A tyrosine on a helix of phosphopantetheine adenylyltransferase, an enzyme of coenzyme A biosynthesis, marked the site addressed by an 87-residue minibinder. Around it lay a phenylalanine, several charged side chains and a largely hydrophobic strand with backbone groups available for pairing.

Target sequence: MTVAVLPASYDPITSGHVDIIKRAAHLFDRLIVAVYAHNRRKKNVLFGLDERLAMVRESLEDVQNADVMPFEGLVVDFAKAQGAQVLVRGLRAISDFEYEYQQANLNRKMSPSLEVISMFASLEYGPLSSSIVKEIAENGGDVKDFVPEPVNRRLREKYGVISR

Starting binder: MLERIWAIARRLRALDPDIDYLIRFDPEGYASIHVRGRNKERIAEAADELSRLLGMSPEPYTSPDGKKFEIVFRAPEDEAVRKHFGR

This is the structural model for those sequences.
């Protein structure tokens, strides 16, 4: 039985995230979708933790082996506390190979029992990020094809975007 | 699932507990392991052993300055596609 952790801010969860989550859920017996509790890198956080968790859970209702959990601190410590064997890093189409290589090996040295894999979203989601989604929505653009419906609904409410 | 990839990772760590590698799934779902070291003979030994044990063909790479050696083990196209692509 293999348990994996897939950490991200999910601010918000995008269709690219969902693609990676479903691929990982197919590979492992249990997948922990780990949501960073604190978005310390940004002061302008669009959605609080409880709302991010709700959107993730609603977006993954059809993924039966996915558990959505918040976490704080180092992801390797969280993974160890959950008894996970694998850390999944979700990557976009253009990623710094050297950076991902270094991070995987650092994480492996910090927790030798933890295997690290890197997983790309499908090419159709290659440029997609939470930041790009927020930028489009903030400027009145339609993001329904880039995010799950629970996310699209909340973005419309936040920005007053007229659905087309 | 991923039994060949896990077998490679376990064997690499057994050969050298500090060996650097990256397990990667591309956008189409194909798995590969990228292995690096500064010791060409050790990397070649790992490549030979893993090729024999797992039936995988390593793809060697040497950096332009001749100091970094990398090998890549790729899952067979039809096997990798069937195991995790197309969900």
């Amino acid at each position: 039985m293999t348990v994996a952790v897939l950490p991200a801010s999910y601010d918000p969860i995008t269709s690219g995230h969902v693609d990676i989550i479903k691929r990982a859920a197919h590979l492992f017996d249990r997948l922990i979708v780990a949501v960073y509790a604190h978005n310390r890198r940004k002061k302008n956080v669009l959605f609080g933790l409880d709302e991010r968790l709700a959107m993730v859970r609603e977006s993954l209702e059809d993924v039966q082996n996915a558990d959505v959990m918040p976490f704080e601190g180092l992801v390797v410590d969280f993974a160890k506390a959950q008894g996970a064997q694998v850390l999944v890093r979700g990557l976009r189409a253009i990623s710094d190979f050297e950076y991902e290589y270094q991070q995987a090996n650092l994480n492996r040295k910090m927790s030798p029992s933890l295997e690290v894999i890197s997983m790309f979203a499908s090419l159709e989601y290659g440029p997609l990020s939470s930041s790009i989604v927020k930028e489009i929505a903030e400027n009145g653009g339609d993001v329904k094809d880039f995010v799950p419906e629970p996310v699209n609904r909340r973005l419309r409410e936040k920005y007053g975007v007229i659905s087309r | 699932m991923l039994e060949r990839i896990w077998a490679i990772a376990r064997r690499l760590r057994a050969l050298d507990p500090d060996i650097d590698y990256l397990i990667r799934f591309d956008p189409e779902g194909y798995a590969s392991i990228h292995v690096r070291g500064r010791n060409k003979e050790r990397i070649a030994e790992a490549a030979d052993e893993l090729s024999r044990l797992l039936g995988m063909s390593p793809e060697p790479y040497t950096s332009p300055d001749g100091k970094k050696f990398e090998i890549v083990f790729r899952a067979p196209e039809d096997e990798a596609v069937r195991k995790h692509f197309g969900r």

All structures and effects on binding described here were computed, and are presumably reasonable guesses rather than measurements.

In the starting complex, I23 and F25 on the binder's first strand paired with the target's backbone at S118 and F120. Binder D20, L22 and R36 surrounded the tyrosine, Y101, while W6 on the binder's first helix lay against target F28, V86, E115 and I117. Each mutant was compared with its parent, the best design at that point.

The double mutation L22A and F25W, in the first strand, was predicted to impair binding. Alanine still touched target F97 and Y101 but no longer reached E100, while tryptophan kept the contacts of the phenylalanine. The binder's first helix also lost contacts, including the salt bridge from R13 to target E115. Either mutation could have been responsible, and neither was kept.

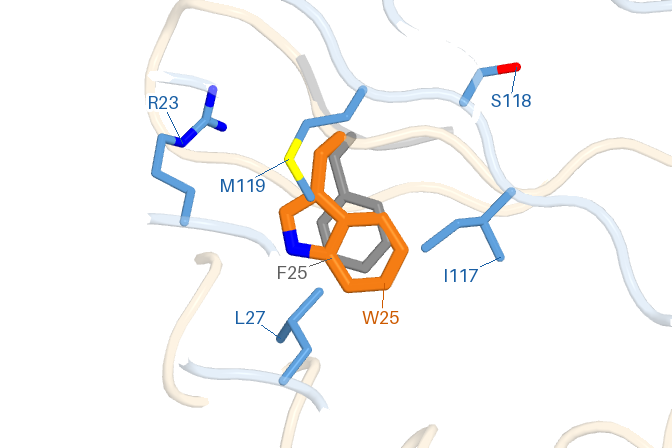
F25W is shown near target L27, I117 and M119, with the old side chain gray, the new one orange and target residues blue. These views use one predicted model apiece and draw its polar contacts as dashes; the discussion ignores those that don't recur across predictions.

Combining Y21D in the first strand with R36H in the second gave a large predicted loss. Y21 had hydrogen-bonded to target R108 and E115, and R36 had formed a salt bridge with target E98. The mutant could not be placed reliably, so repulsion between the new aspartate and E115 remained only one possible cause.

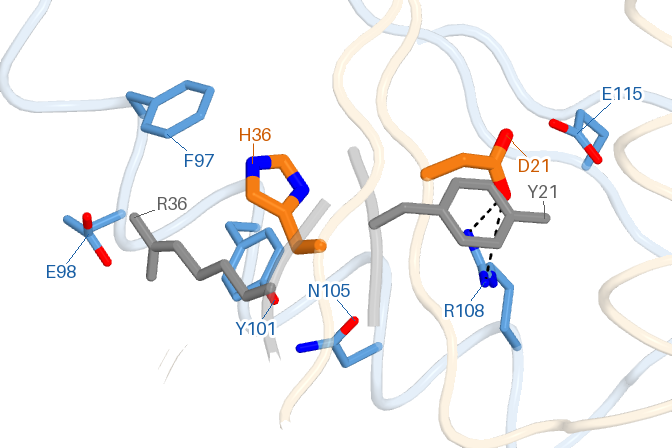
Y21D and R36H are shown with target E98, Y101, R108 and E115.

H34I, in the second strand, was predicted to impair binding severely. The histidine had rested on target F97, and no dependable pose emerged with isoleucine. A hydrophobic side chain alone was apparently insufficient beside that ring.

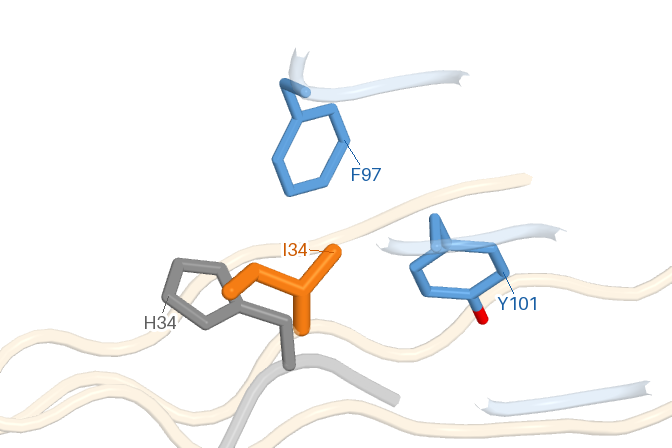
H34I is shown beside target F97 and Y101.

A predicted loss followed from I23V in the first strand. Valine preserved the backbone pairing with target S118 and the packing against I117, but lost the contact with E115. Being one carbon smaller, it probably filled the space less completely.

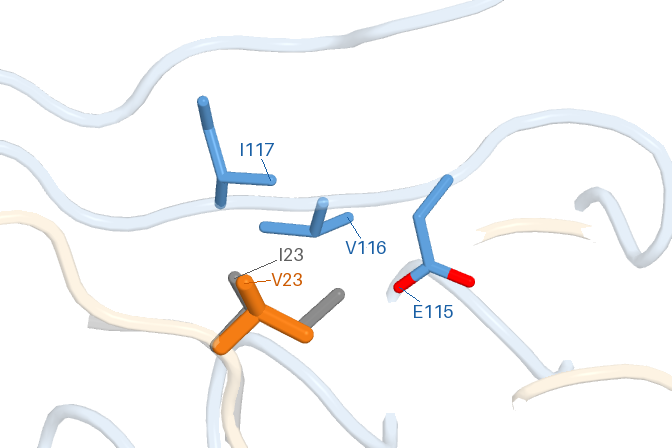
I23V is shown with target E115, V116 and I117.

The mutant carrying P27L, in the loop after the first strand, and R36Y showed a large predicted loss. Proline had nestled against target F120, S122 and L123, and tyrosine could not reproduce the arginine's charge pairing with target E98. With no trustworthy pose and both positions changed, the cause stayed unresolved.

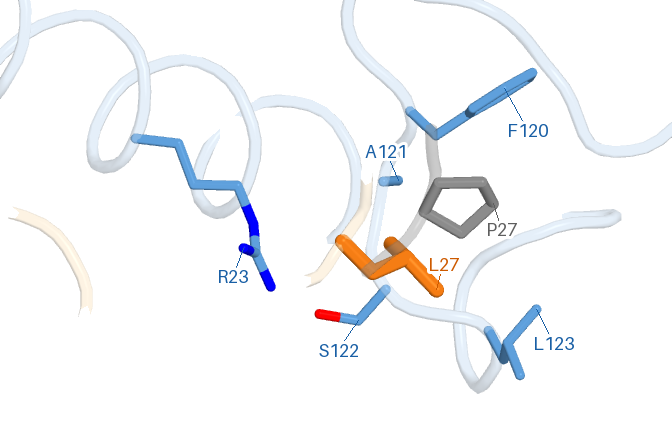
P27L is shown near target F120, S122 and L123.

Together, R13Y in the first helix and R87Y at the C-terminus were predicted to impair binding greatly. R13 had sat near the like charge of target R108 but also formed a salt bridge with E115, whereas R87 had no steady partner. Losing the bridge may have outweighed any relief of repulsion, although the mutant's placement was too uncertain to tell.

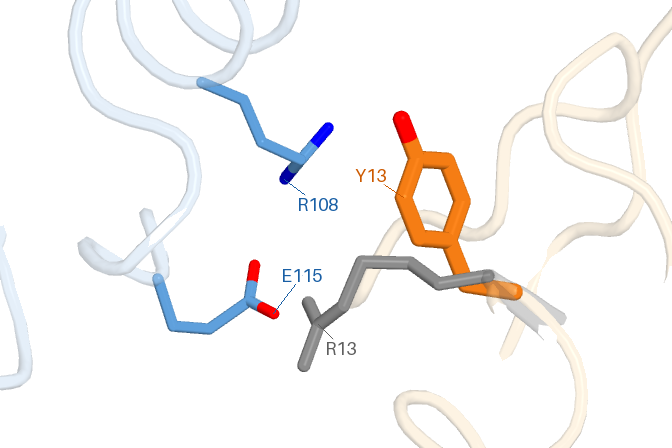
R13Y is shown with target R108 and E115, the mutant laid onto the parent's pose.

I23L brought a predicted loss. Like valine, leucine held on to target I117 and S118 while giving up E115, and here the binder's pose shifted as well. Since leucine and isoleucine are isomers, side-chain shape seemed to matter at this strand position.

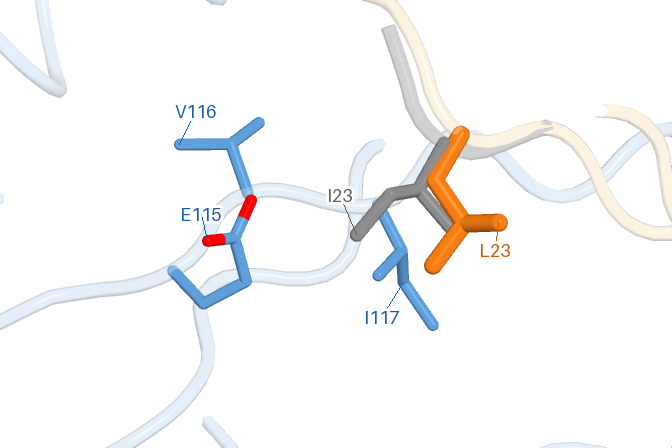
I23L is shown alongside target E115, V116 and I117.

K83I, in the third helix, was predicted to impair binding. Neither side chain made lasting contact with the target. Elsewhere, binder Y21 lost its backbone hydrogen bond to target Y101, and binder P27 lost touch with target L123, but the local contacts did not explain why.

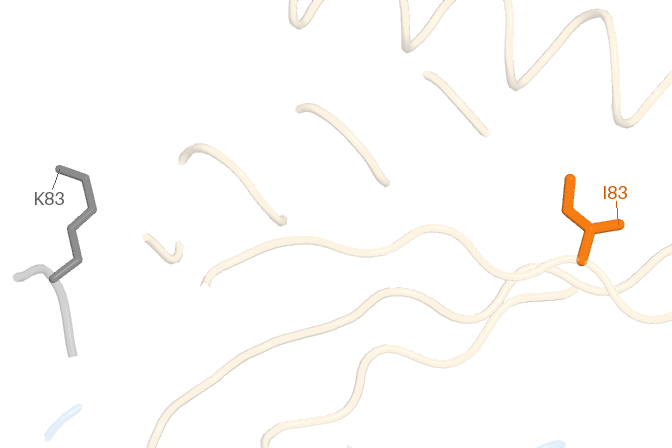
K83I is shown with the parent laid onto the mutant's pose and no target residue close enough to draw.

For F25N, the predicted loss was large. Asparagine still hydrogen-bonded to the target strand and touched M119, but the ring's packing against target L27 and I117 disappeared, and binder W6 lost target F28 and V86. Hydrogen bonds apparently could not substitute for covering this hydrophobic patch.

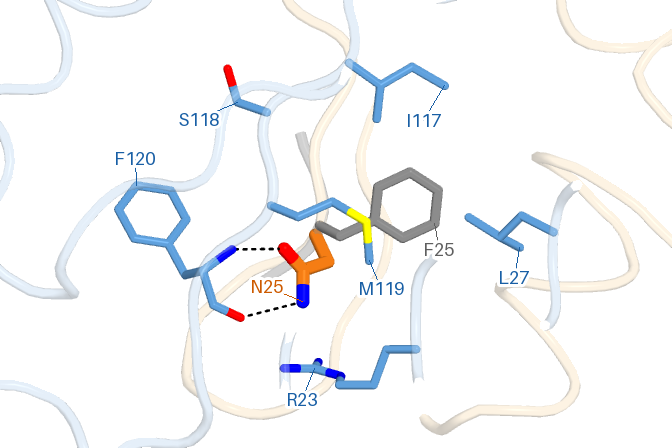
F25N is shown with target L27, I117, M119 and F120.

V35N, in the second strand, was predicted to impair binding sharply, so the starting design remained the parent. Valine had only grazed target Y101, and the mutant had no well-defined pose. The contacts explained little, though a polar residue with lower strand propensity may have unsettled the binder's own sheet.

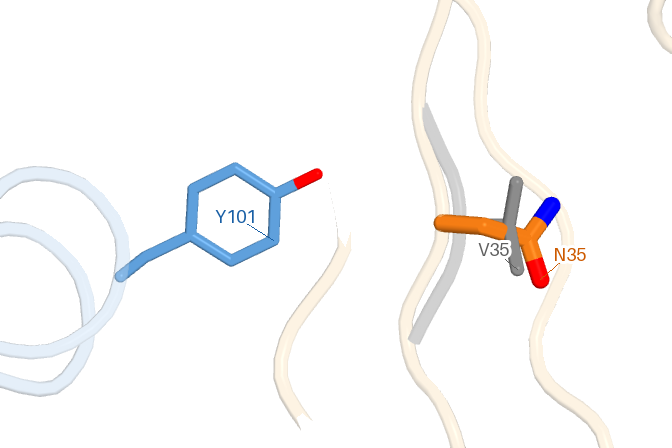
V35N is shown next to target Y101.

Y21L produced a predicted gain and became the new parent. Leucine gave up the tyrosine's side-chain interactions with target R108 and E115, keeping a backbone hydrogen bond to R108. Those charged residues found other partners, as binder R10 formed a salt bridge with E115 and binder D20 with R108, while binder R87 settled against target F28. This rearrangement plausibly more than repaid the lost contacts.

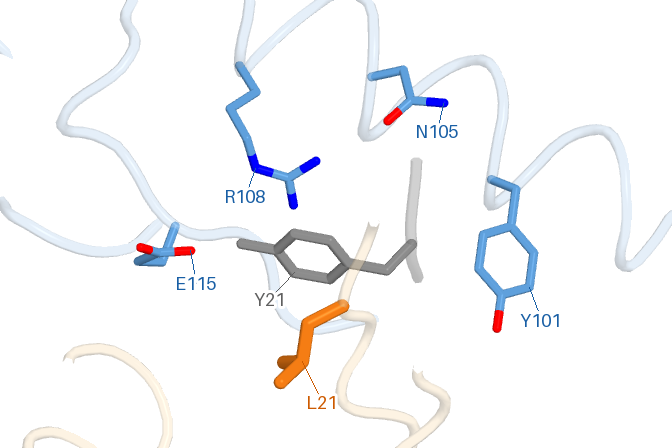
Y21L is shown with target Y101, N105, R108 and E115.

On this parent, I23F was predicted to impair binding severely. Phenylalanine retained the contacts with target I117 and S118, but binder W6 lost I117 and binder L22 lost target Y101, despite a new salt bridge from binder K68 to target E98. The ring may have crowded its neighbours, consistent with a space best fitted by isoleucine.

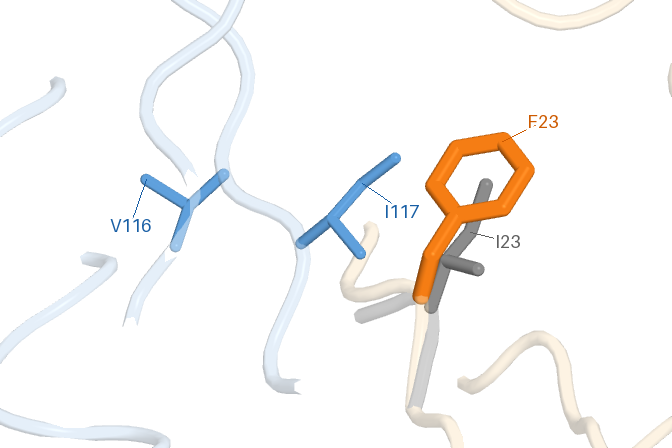
I23F is shown beside target V116 and I117.

Pairing P27I with H34L led to a predicted loss. In the parent, the loop proline had touched target A93, F120 and L123 and paired with the L123 backbone, whereas isoleucine touched only I94 and F120. Leucine kept the histidine's packing against target F97 and Y101. The contacts pointed toward the loop, but neither mutation was tested alone.

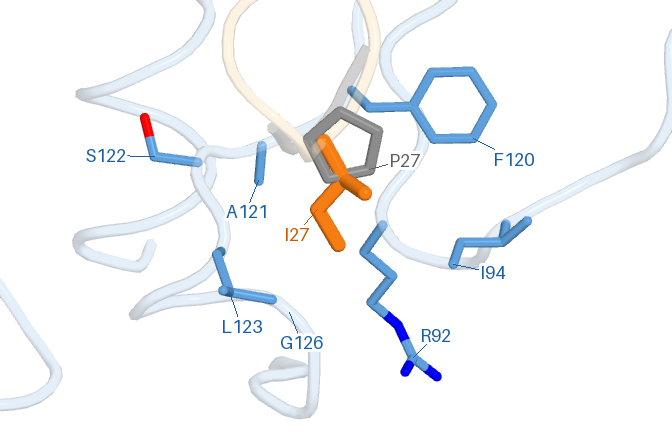
P27I is shown near target I94, F120 and L123.

H34N with H84W, in the third helix, was predicted to improve binding, and both were carried forward. Position 34 exchanged its packing against target F97 and Y101 for a backbone hydrogen bond to Y101. The tryptophan made no steady target contact, but its neighbour F85 now lay against target L27 and F28, and binder K68 formed a salt bridge with target E98. A better-seated third helix may have helped, though the credit could not be divided.

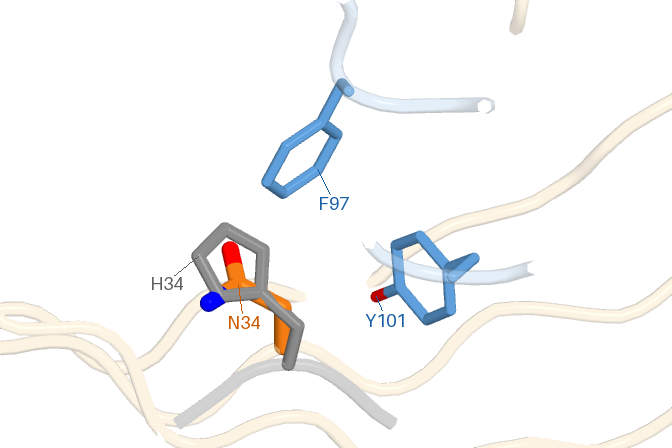
H34N is shown with target F97 and Y101.

R24Y, in the first strand, left predicted binding essentially unchanged and was not retained. Tyrosine kept the contact with target F120 and replaced the arginine's salt bridge to E100 with packing against F97 and S118. The bridge from binder K68 to target E98 also vanished, so added packing seemed roughly to balance lost charge pairing.

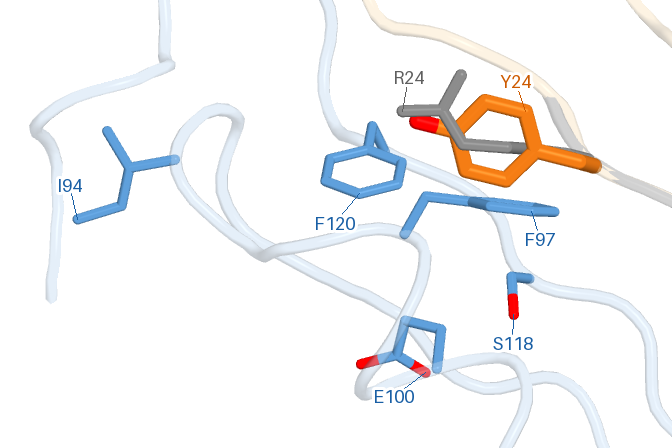
R24Y is shown among target F97, E100, S118 and F120.

The reversion L21Y, combined with R36V, gave a predicted gain, and both mutations were kept. Tyrosine recovered its hydrogen bonds and packing with target R108 and E115, while binder D20 and R13 lost their salt bridges to those residues. Valine stayed against target Y101 without the arginine's bridge to E98, and binder R87 gained a hydrogen bond to the backbone of target L27. Because leucine had earlier been preferred at position 21, either R36V supplied the gain or the tyrosine's value depended on its changed surroundings.

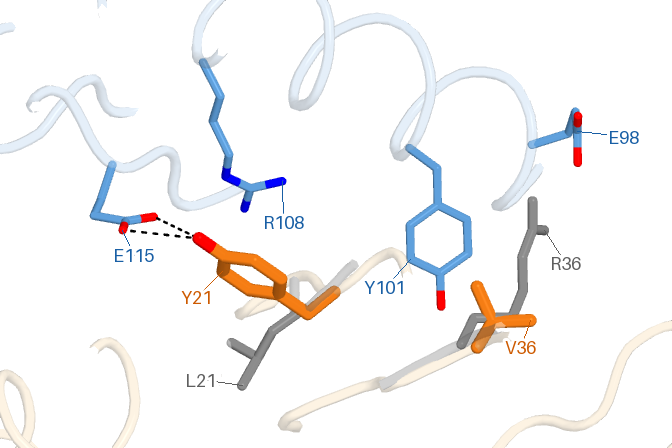
L21Y and R36V are shown with target E98, Y101, R108 and E115.

This mutant was the best design overall. It differed from the start by H34N, R36V and H84W, with a large predicted gain in binding and a confidently modelled interface.

Final binder: MLERIWAIARRLRALDPDIDYLIRFDPEGYASINVVGRNKERIAEAADELSRLLGMSPEPYTSPDGKKFEIVFRAPEDEAVRKWFGR

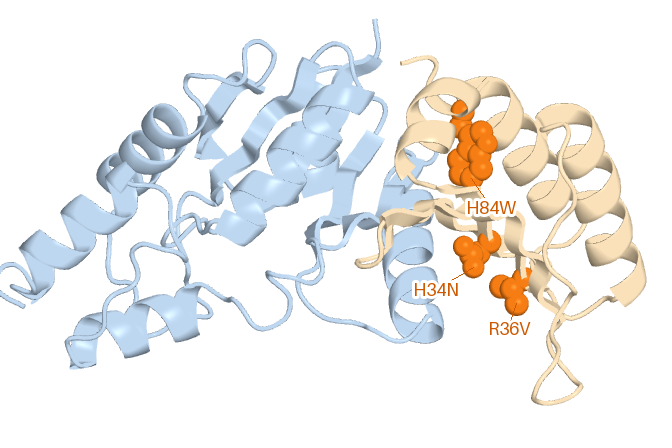
The final complex is shown with the target pale blue, the binder pale orange and the side chains that differ from the start as orange spheres.

The predictions favored a binder strand paired with target S118 and F120 and flanked by closely fitting hydrophobic side chains. Binder position 23 preferred isoleucine against target I117 over valine, leucine or phenylalanine, and position 25 suited phenylalanine across target L27, I117 and M119. Binder W6 and F85 extended that cover, while L22 met target Y101 and P27 met target F120 and L123, though none of these was varied alone.

Beside target Y101, the best design used compact asparagine and valine at binder positions 34 and 36, each introduced with another mutation. Target R108 and E115 appeared to want polar partners, supplied by binder Y21 or by nearby charged residues when leucine stood there. Position 24 accepted arginine or tyrosine. The predictions argued against a small polar residue at binder position 25, isoleucine at 34 and asparagine at 35, and against assuming that a position without target contacts, such as 83, could be changed freely.